Mutating an antibody Fv against a bacterial nucleotidyl transferase domain protein

The target is a bacterial polymerase nucleotidyl transferase domain-containing protein: MVDRIVRGFAPEQVILFGSYARGEADKDSDVDLLVVLPKIEGSRRQKCVDIRVALHAMGLAKDIVILTPEELAAEKTISGTIGRAVEREGRILYERTH

The starting Fv, numbered sequentially along its heavy (H:) and light (L:) chains, is: VH: EVQLVQSGAEVKKPGSSVKVSCKASGGSFSSYYISWVRQAPGQGLEWMGVIDPSLGRTNYAQKFQGRVTITADESTSTAYMELSSLRSEDTAVYYCARSRGYLSGLYSWGQGTLVTVSS VL: NFMLTQPHSVSESPGKTVTISCTRSSGSIGGPFLQWYQQRPGSAPTTVIYEGSNRPSGVPDRFSGSIDSSSNSASLTISGLKTEDEADYYCQSADIKYLIQVFGGGTKLTVL

Computed backbone of the complex, before any changes:
């Protein structure tokens, strides 16, 4: 799963959040992933679709969100955002080595 | 440049516990994870566990579950590894190292701490 | 859980090429999560390859890494061997299921 995202999309980070990150997931829970991309060119919606298509054979329900590093930083203090959720409970699965 | 400096060598008796420290300098302690790896004399590297210092969240290798406790103190930028019920097989050099994520490689290794368990 | 299997030792002459293998027992070997470390006696390990094939700054380009998905293995290749390359080499990967790290058993490289 994460290896396909890293190979296909060259993210800065892949971060698990939501119920799986909290250890509260059940059989009906989605795996919530934030894919931090250095820049997002073109349609965000299409980029999310492309990532979901790359993962669809894995058999888990997935919720993919994309942000740039700048957008993630801006969201960290804003209640109700993905950036805030990640700040509180995120598990960094992968971070690119520079 | 982040450096990891570990506590000094220790000699312990079987059945006791040891607590090794790993102090980070030159960077934010909460922006990376700390793993512990050991190496018995003449043997390979063996991963023990990891802590996320910002959340206090840990993951341990199954072999050490129940005997190892990894903690962190953000105010002093120091991680700790405590191994209990020591046996002679626990004689090893214990390293701390940084990672950027659970699946990412280890970098910025500490100098190592020799723990000798003998009667 | 999986194991990473390396040959116990390899040897080769200066100027020649050596390849050290690392085979994963179950689950796919994931290139982005595969590292190689060099360890000289009395020293902490240092990274020579990260994320399957990348070299850190300061590592000579005669060190290269590759992944073979068909054999579920990684390889560290050292060309133009020098006596200073004599060390122990470890591969390392991660177990995605349990979020833990796994080391190979290590390979002693002797340069004769």
């Amino acid at each position: 799963m994460v290896d396909r995202i890293v190979r296909g999309f060259a993210p800065e980070q892949v971060i698990l959040f939501g119920s799986y990150a909290r250890g509260e997931a059940d059989k009906d829970s989605d795996v919530d992933l934030l894919v931090v991309l250095p820049k997002i060119e073109g349609s965000r919606r299409q980029k999310c679709v492309d990532i979901r298509v790359a993962l669809h054979a894995m058999g888990l329900a997935k919720d993919i969100v994309i942000l740039t590093p700048e957008e993630l930083a801006a969201e960290k203090t804003i209640s109700g955002t993905i950036g805030r959720a990640v700040e509180r409970e995120g598990r960094i699965l992968y971070e690119r080595t520079h | 440049e982040v450096q990891l400096v570990q506590s000094g060598a220790e000699v312990k008796k079987p059945g006791s516990s040891v607590k090794v420290s790993c102090k980070a300098s030159g960077g934010s302690f909460s922006s990376y994870y700390i793993s512990w790896v050991r190496q018995a004399p003449g043997q390979g590297l063996e991963w023990m566990g990891v802590i996320d210092p910002s959340l206090g969240r840990t993951n341990y290798a199954q072999k050490f579950q129940g005997r190892v406790t990894i903690t962190a103190d953000e105010s002093t930028s120091t991680a700790y590894m405590e191994l209990s019920s020591l046996r002679s097989e626990d004689t090893a050099v214990y390293y701390c190292a940084r990672s950027r994520g659970y699946l990412s490689g280890l970098y910025s290794w500490g100098q190592g701490t020799l723990v000798t368990v003998s009667s | 859980n999986f194991m990473l299997t390396q040959p116990h030792s390899v040897s080769e002459s200066p100027g020649k090429t050596v390849t050290i293998s690392c085979t994963r027992s179950s689950g796919s070997i994931g290139g982005p999560f595969l590292q190689w470390y060099q360890q000289r006696p009395g020293s902490a390990p240092t990274t020579v390859i990260y994320e399957g094939s990348n070299r850190p700054s300061g590592v000579p380009d005669r060190f290269s890494g590759s992944i073979d998905s068909s054999s579920n293995s990684a390889s560290l290749t050292i060309s133009g061997l020098k006596t200073e390359d004599e060390a122990d080499y470890y591969c390392q990967s991660a177990d995605i299921k349990y979020l833990i790290q796994v080391f190979g058993g290590g390979t002693k490289l002797t340069v004769l």

All structures and outcomes here are computed, and none is confirmed by experiment.

Step 1. Does G to L at position H:101 strengthen binding over the starting design?

Prediction: No, binding weakens. H:G101 only grazes target I92 and L93, and the leucine variant cannot be placed reliably. The loop may need glycine's small size or flexibility.

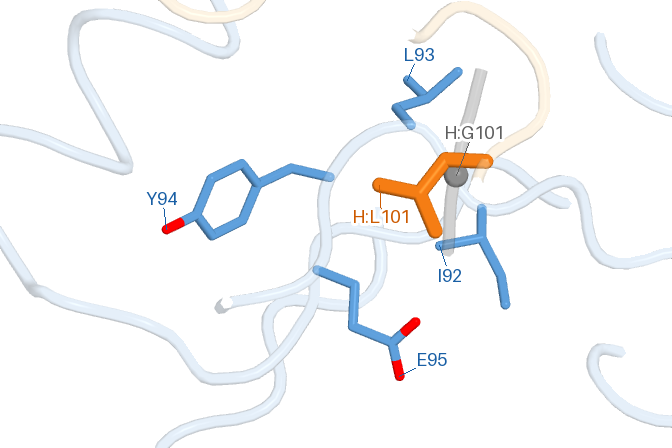
G to L at H:101 near target I92 to E95, with the old side chain gray, the new orange and target residues blue. The close-ups each come from a single predicted structure, whose polar contacts are dashed; some don't hold up in repeat predictions, and the text doesn't count them.

Step 2. Up, down or flat: how does R to E at position H:57 affect binding?

Prediction: Down. H:R57 hydrogen-bonds to the target's A21 backbone and rests against R91 despite their like charges. Glutamate offers a complementary charge but yields no dependable pose, suggesting that arginine's contacts outweigh the repulsion.

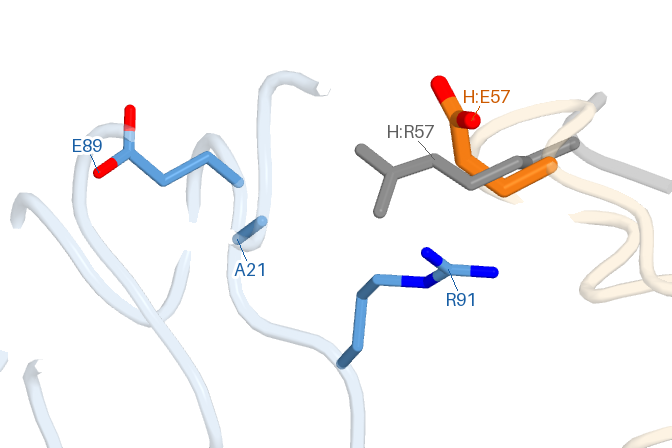
R to E at H:57, with target A21, E89 and R91.

Step 3. Would you expect G to A at both H:101 and H:105 to destabilise the complex?

Prediction: Yes, it is likely destabilised. Neither glycine makes much target contact, and the variant's placement is uncertain, so contacts do not explain the loss.

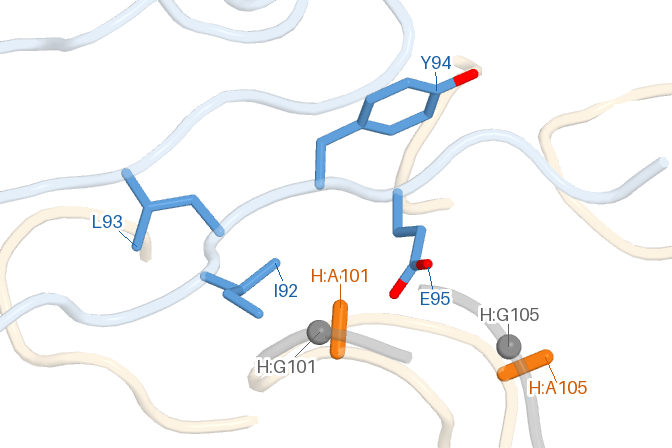
G to A at H:101 and H:105, with target I92 to E95.

Step 4. Do Y to V at position H:33 and G to W at position H:101 strengthen binding?

Prediction: No, binding weakens. No reliable pose emerges. Valine lacks the hydroxyl that H:Y33 offers the target's I92 backbone, and tryptophan may crowd the loop; either could be responsible.

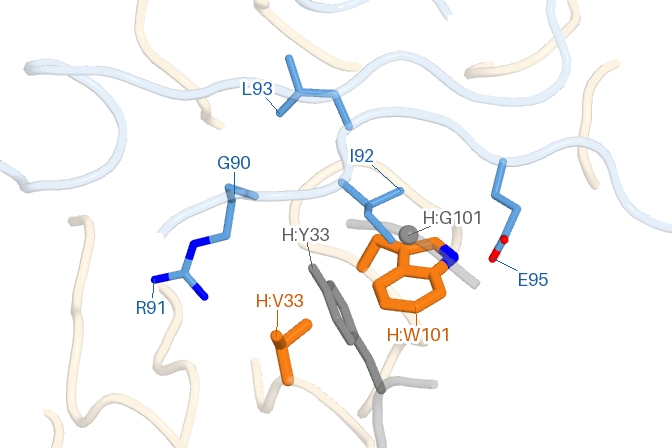
Y to V at H:33 and G to W at H:101, with target G90 to L93.

Step 5. Up, down or flat: where does binding go with N to Y at position H:59 and Y to L at position L:50?

Prediction: Down. Beforehand, H:N59 brushes target R91 and the framework residue L:Y50 lies against target T97. With the variant's pose uncertain, the cause remains open.

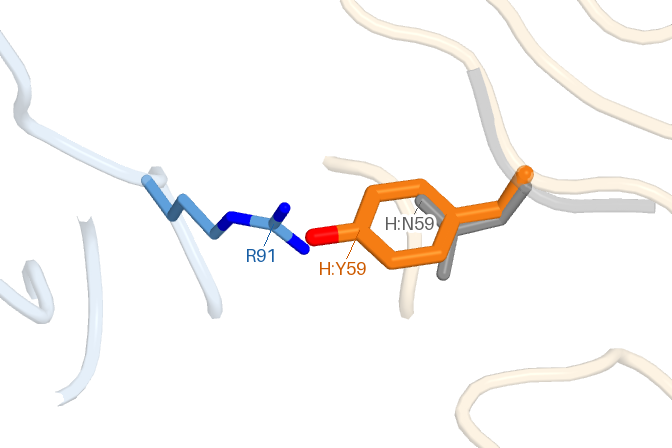
N to Y at H:59 beside target R91, with the variant overlaid on the earlier pose.

Step 6. Would you expect S to N at position H:104 to destabilise the complex?

Prediction: No, it is likely stabilised greatly, and this variant becomes the incumbent, the design to beat. In CDR-H3, asparagine keeps serine's hydrogen bond to the target's E95 backbone and adds packing against Y94; its longer side chain seems to reach both. Elsewhere, H:R57 gains a bond to the target's G90 backbone, while L:F33 leaves Y94.

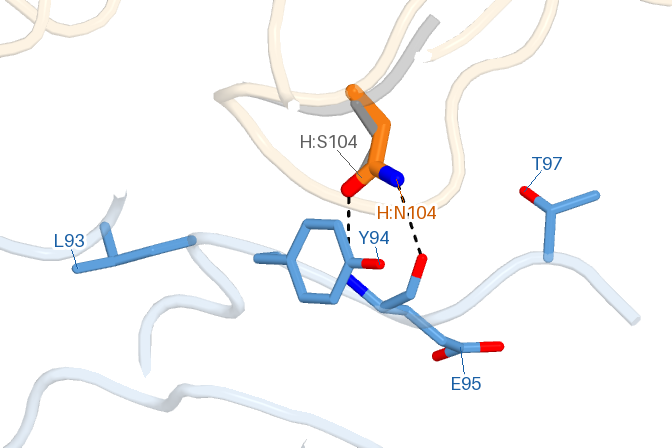
S to N at H:104, with target Y94 and E95.

Step 7. Do Y to T at position H:33 and Y to R at position H:102 give stronger binding than the incumbent's?

Prediction: No, binding weakens sharply. H:T33 loses the hydrogen bond and packing at target I92. H:Y102 packs against and hydrogen-bonds to target R91, whereas arginine sets a like charge beside it. Both mutations plausibly hurt.

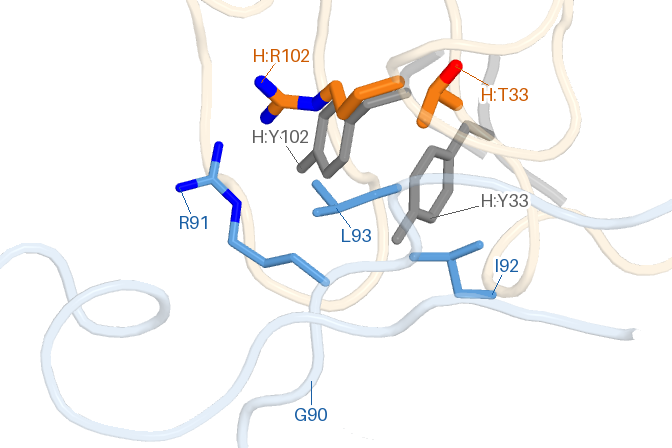
Y to T at H:33 and Y to R at H:102, with target G90 to L93.

Step 8. Up, down or flat: how does L to F at position H:103 affect binding?

Prediction: Down. Phenylalanine retains leucine's packing against target V2 and L93 and its backbone bond to L93. However, L:L99 loses target L93 and H:R57 loses its bond to target G90, so the rigid ring may nudge the interface.

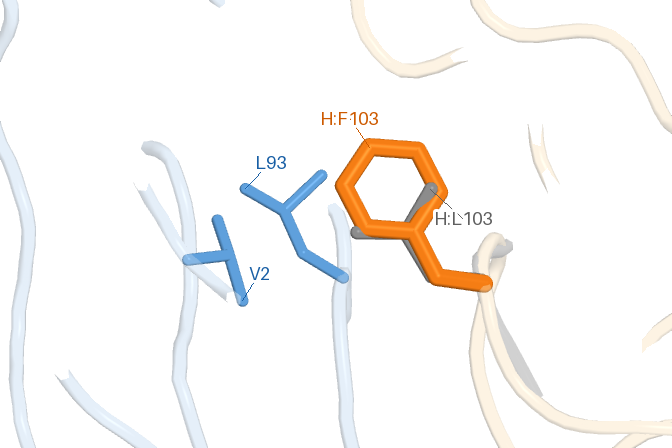
L to F at H:103, with target V2 and L93.

Step 9. Would you expect L to M at position H:103 to destabilise the complex?

Prediction: No, stability likely stays about the same, and leucine remains. Methionine preserves the contacts with target V2 and L93. L:L99 again loses L93, but L:F33 and L:I96 gain packing. A flexible chain may fit this hydrophobic patch more easily than a ring.

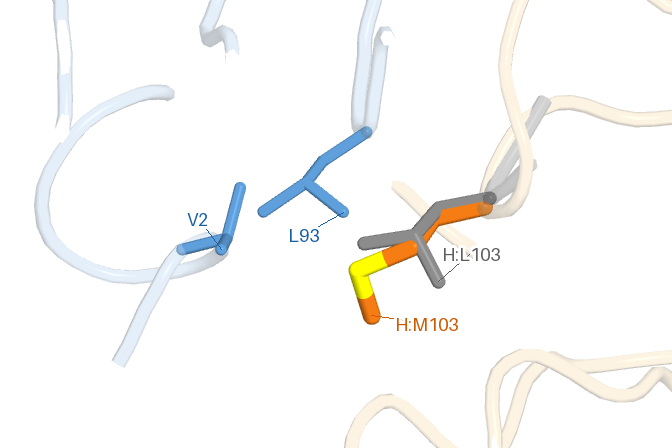
L to M at H:103, with target V2 and L93.

Step 10. Do Y to E at position H:102 and F to W at position L:33 strengthen binding?

Prediction: No, binding weakens greatly. H:E102 forms a salt bridge with target R91 but gives up tyrosine's packing there and the backbone bond to L93. L:W33 adds target V6 and Y94 and a hydrogen bond to D3, while H:L103 loses target V2. The gains apparently cannot cover the losses, though neither mutation is isolated.

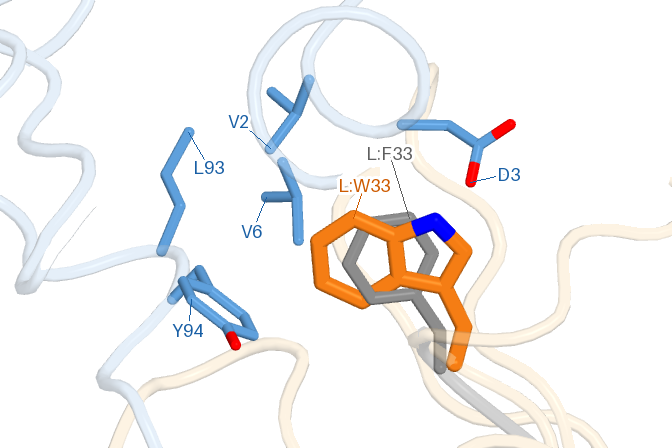
F to W at L:33, with target V2, D3, V6 and Y94.

Step 11. Up, down or flat: how does Y to P at position H:102 affect binding?

Prediction: Far down. H:Y102 pairs backbone to backbone with the target strand at I92 and L93. Proline lacks both the amide hydrogen and the aromatic ring, which may be why no trustworthy pose appears.

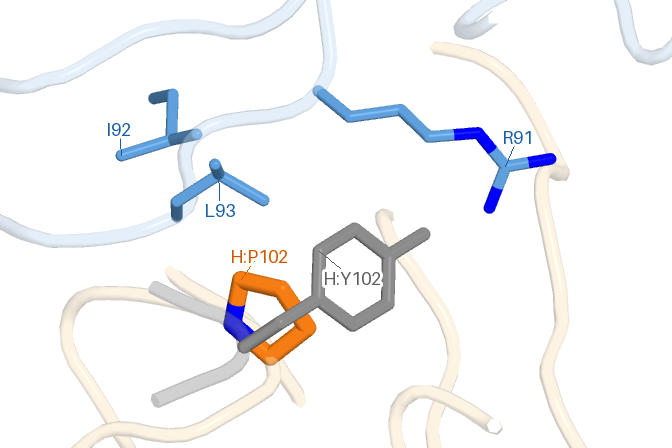
Y to P at H:102 near target R91 to L93, with the variant overlaid on the earlier pose.

Step 12. Would you expect Y to V at position H:102 and Y to S at position L:50 to destabilise the complex?

Prediction: Yes, it is likely destabilised. Valine suits strands and keeps the backbone bond to target I92, but loses R91 and L93. L:S50 no longer reaches target T97, so the cost may be shared.

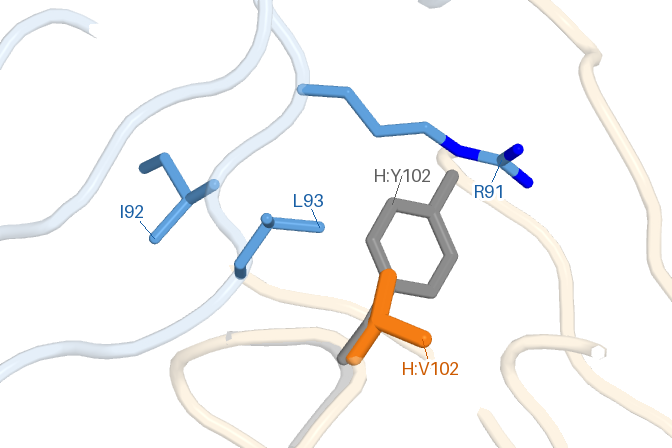
Y to V at H:102, with target R91 to L93.

Step 13. Does P to H at position L:32 strengthen binding?

Prediction: No, binding roughly matches the incumbent's, and proline stays. Histidine keeps this CDR-L1 position against target D3, V6 and R7 and adds a backbone hydrogen bond to D3. H:R57 loses its bond to target G90, perhaps cancelling the gain.

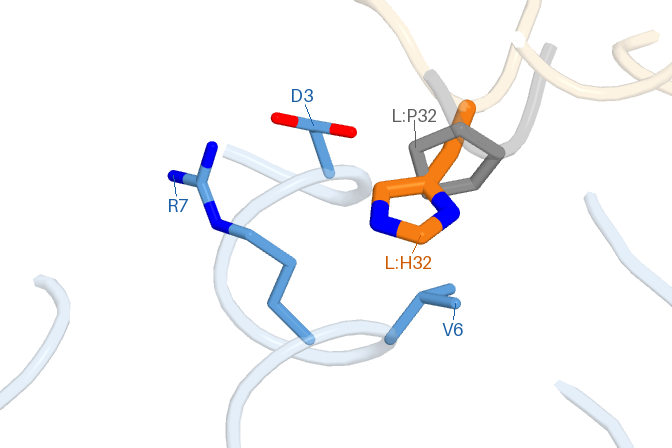
P to H at L:32, with target D3, V6 and R7.

Step 14. Up, down or flat: where does binding go with R to N at position H:57 and E to I at position L:51?

Prediction: Steeply down. The shorter H:N57 still touches target R91 but loses the hydrogen bonds to the A21, E89 and G90 backbone. L:I51 rests against target Y94 without glutamate's hydrogen bond. Packing alone seems insufficient at one or both sites.

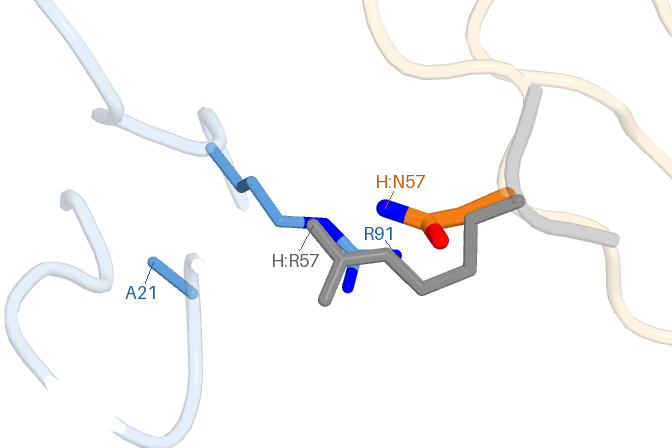
R to N at H:57 near target A21 and R91, with the old binder overlaid on the new pose.

Step 15. Would you expect P to Y at position L:32 and I to W at position L:96 to destabilise the complex?

Prediction: No, it is likely stabilised, and both mutations join the incumbent. L:I96 in CDR-L3 has no lasting contact, whereas the larger tryptophan reaches a hydrophobic patch of target M1, Y20, V31 and L60. L:Y32 keeps target D3 and V6, drops R7 and adds a backbone bond to D3, while L:E51 loses target Y94. The new patch is a plausible cause, but neither mutation is tested alone.

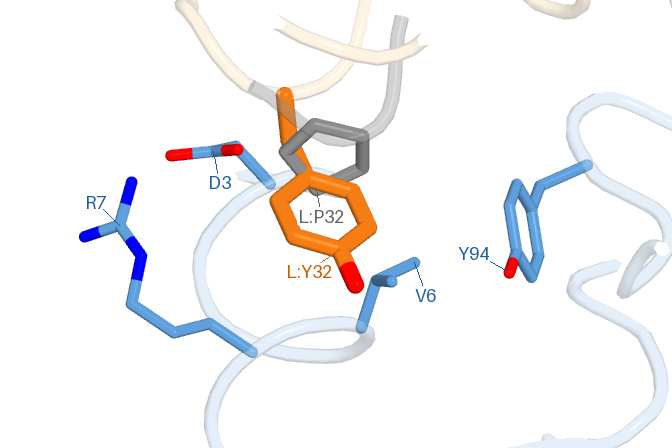
P to Y at L:32, with target D3, V6, R7 and Y94.

Step 16. Do L to K at position H:55 and N to G at position H:104 strengthen binding over the new incumbent?

Prediction: No, binding weakens sharply. H:L55 only skims target R88 and G90, and lysine gains a salt bridge to E87. Glycine, however, gives up target Y94 and E95, and H:Y33, H:R57 and H:N59 lose hydrogen bonds. These losses probably outweigh the new contacts.

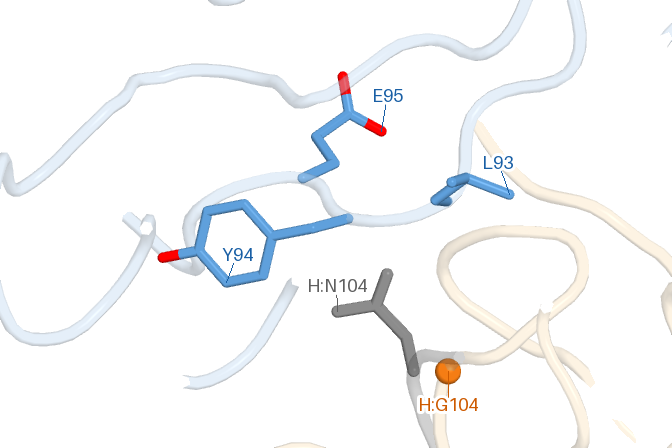
N to G at H:104, with target L93 to E95.

Step 17. Up, down or flat: how do G to Y at position L:30 and F to I at position L:33 affect binding?

Prediction: About flat, so the incumbent stays. L:I33 loses phenylalanine's packing against target V2, D3 and Y94, but L:Y30 settles against D3 and L:Y32 picks up V2 and Y94. Neighbouring rings appear to compensate.

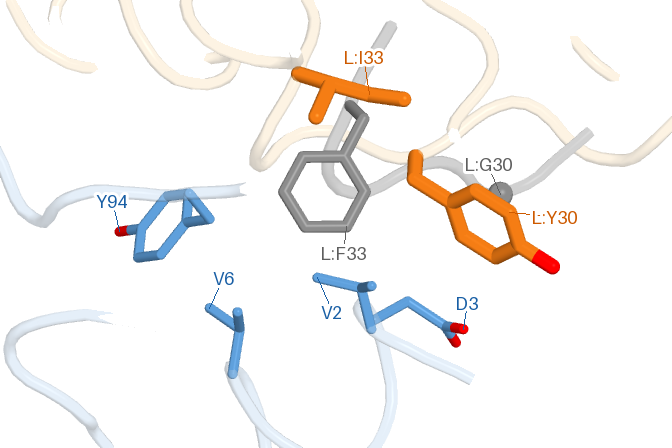
G to Y at L:30 and F to I at L:33, with target V2, D3, V6 and Y94.

Step 18. Would you expect N to T at position H:104 to destabilise the complex?

Prediction: Yes, it is likely destabilised greatly. Threonine still touches target Y94 but loses the bond to the E95 backbone, and H:Y102 loses its backbone pairing with target L93. The short, branched side chain seems unable to reproduce asparagine's geometry.

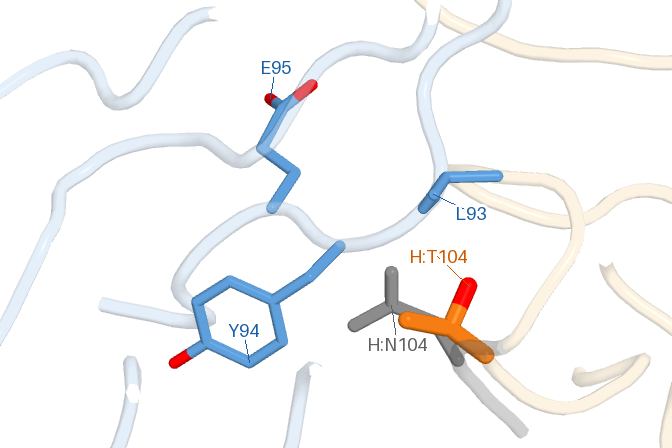
N to T at H:104, with target L93 to E95.

The best design carries S to N at position H:104, P to Y at position L:32 and I to W at position L:96. It has a confidently modelled interface and is predicted to bind far better than the start: VH: EVQLVQSGAEVKKPGSSVKVSCKASGGSFSSYYISWVRQAPGQGLEWMGVIDPSLGRTNYAQKFQGRVTITADESTSTAYMELSSLRSEDTAVYYCARSRGYLNGLYSWGQGTLVTVSS VL: NFMLTQPHSVSESPGKTVTISCTRSSGSIGGYFLQWYQQRPGSAPTTVIYEGSNRPSGVPDRFSGSIDSSSNSASLTISGLKTEDEADYYCQSADWKYLIQVFGGGTKLTVL

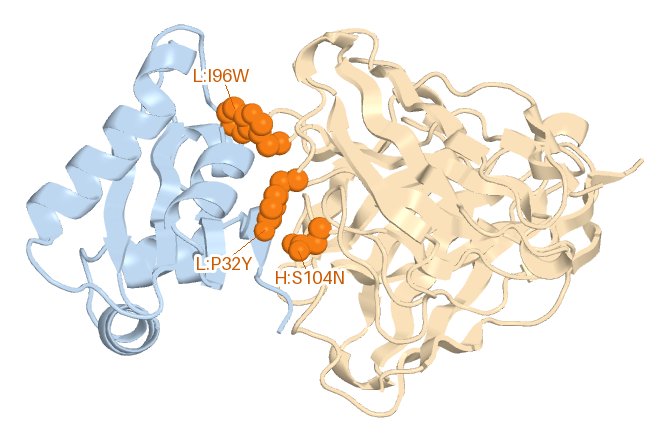
The final complex, with the target pale blue, the binder pale orange and the changed side chains as orange spheres.

The predictions favor a binder whose CDR-H3 pairs with the target strand from R91 to E95. They prefer tyrosine at H:102 against R91, leucine or methionine at H:103 against V2 and L93, and asparagine at H:104 to engage both Y94 and the E95 backbone. Around this core, H:Y33 and the long H:R57 supply hydrogen bonds to the target backbone. On the light chain, they favor L:Y32 and L:W96 together, placing aromatic rings on the target's N-terminal helix and the hydrophobic patch around Y20.

The predictions argue against enlarging H:G101, putting phenylalanine at H:103, shortening H:N104 or replacing H:Y102. They also discourage trading existing contacts for charge pairing, since every variant with glutamate at H:57 or H:102, beside target R91, fares worse.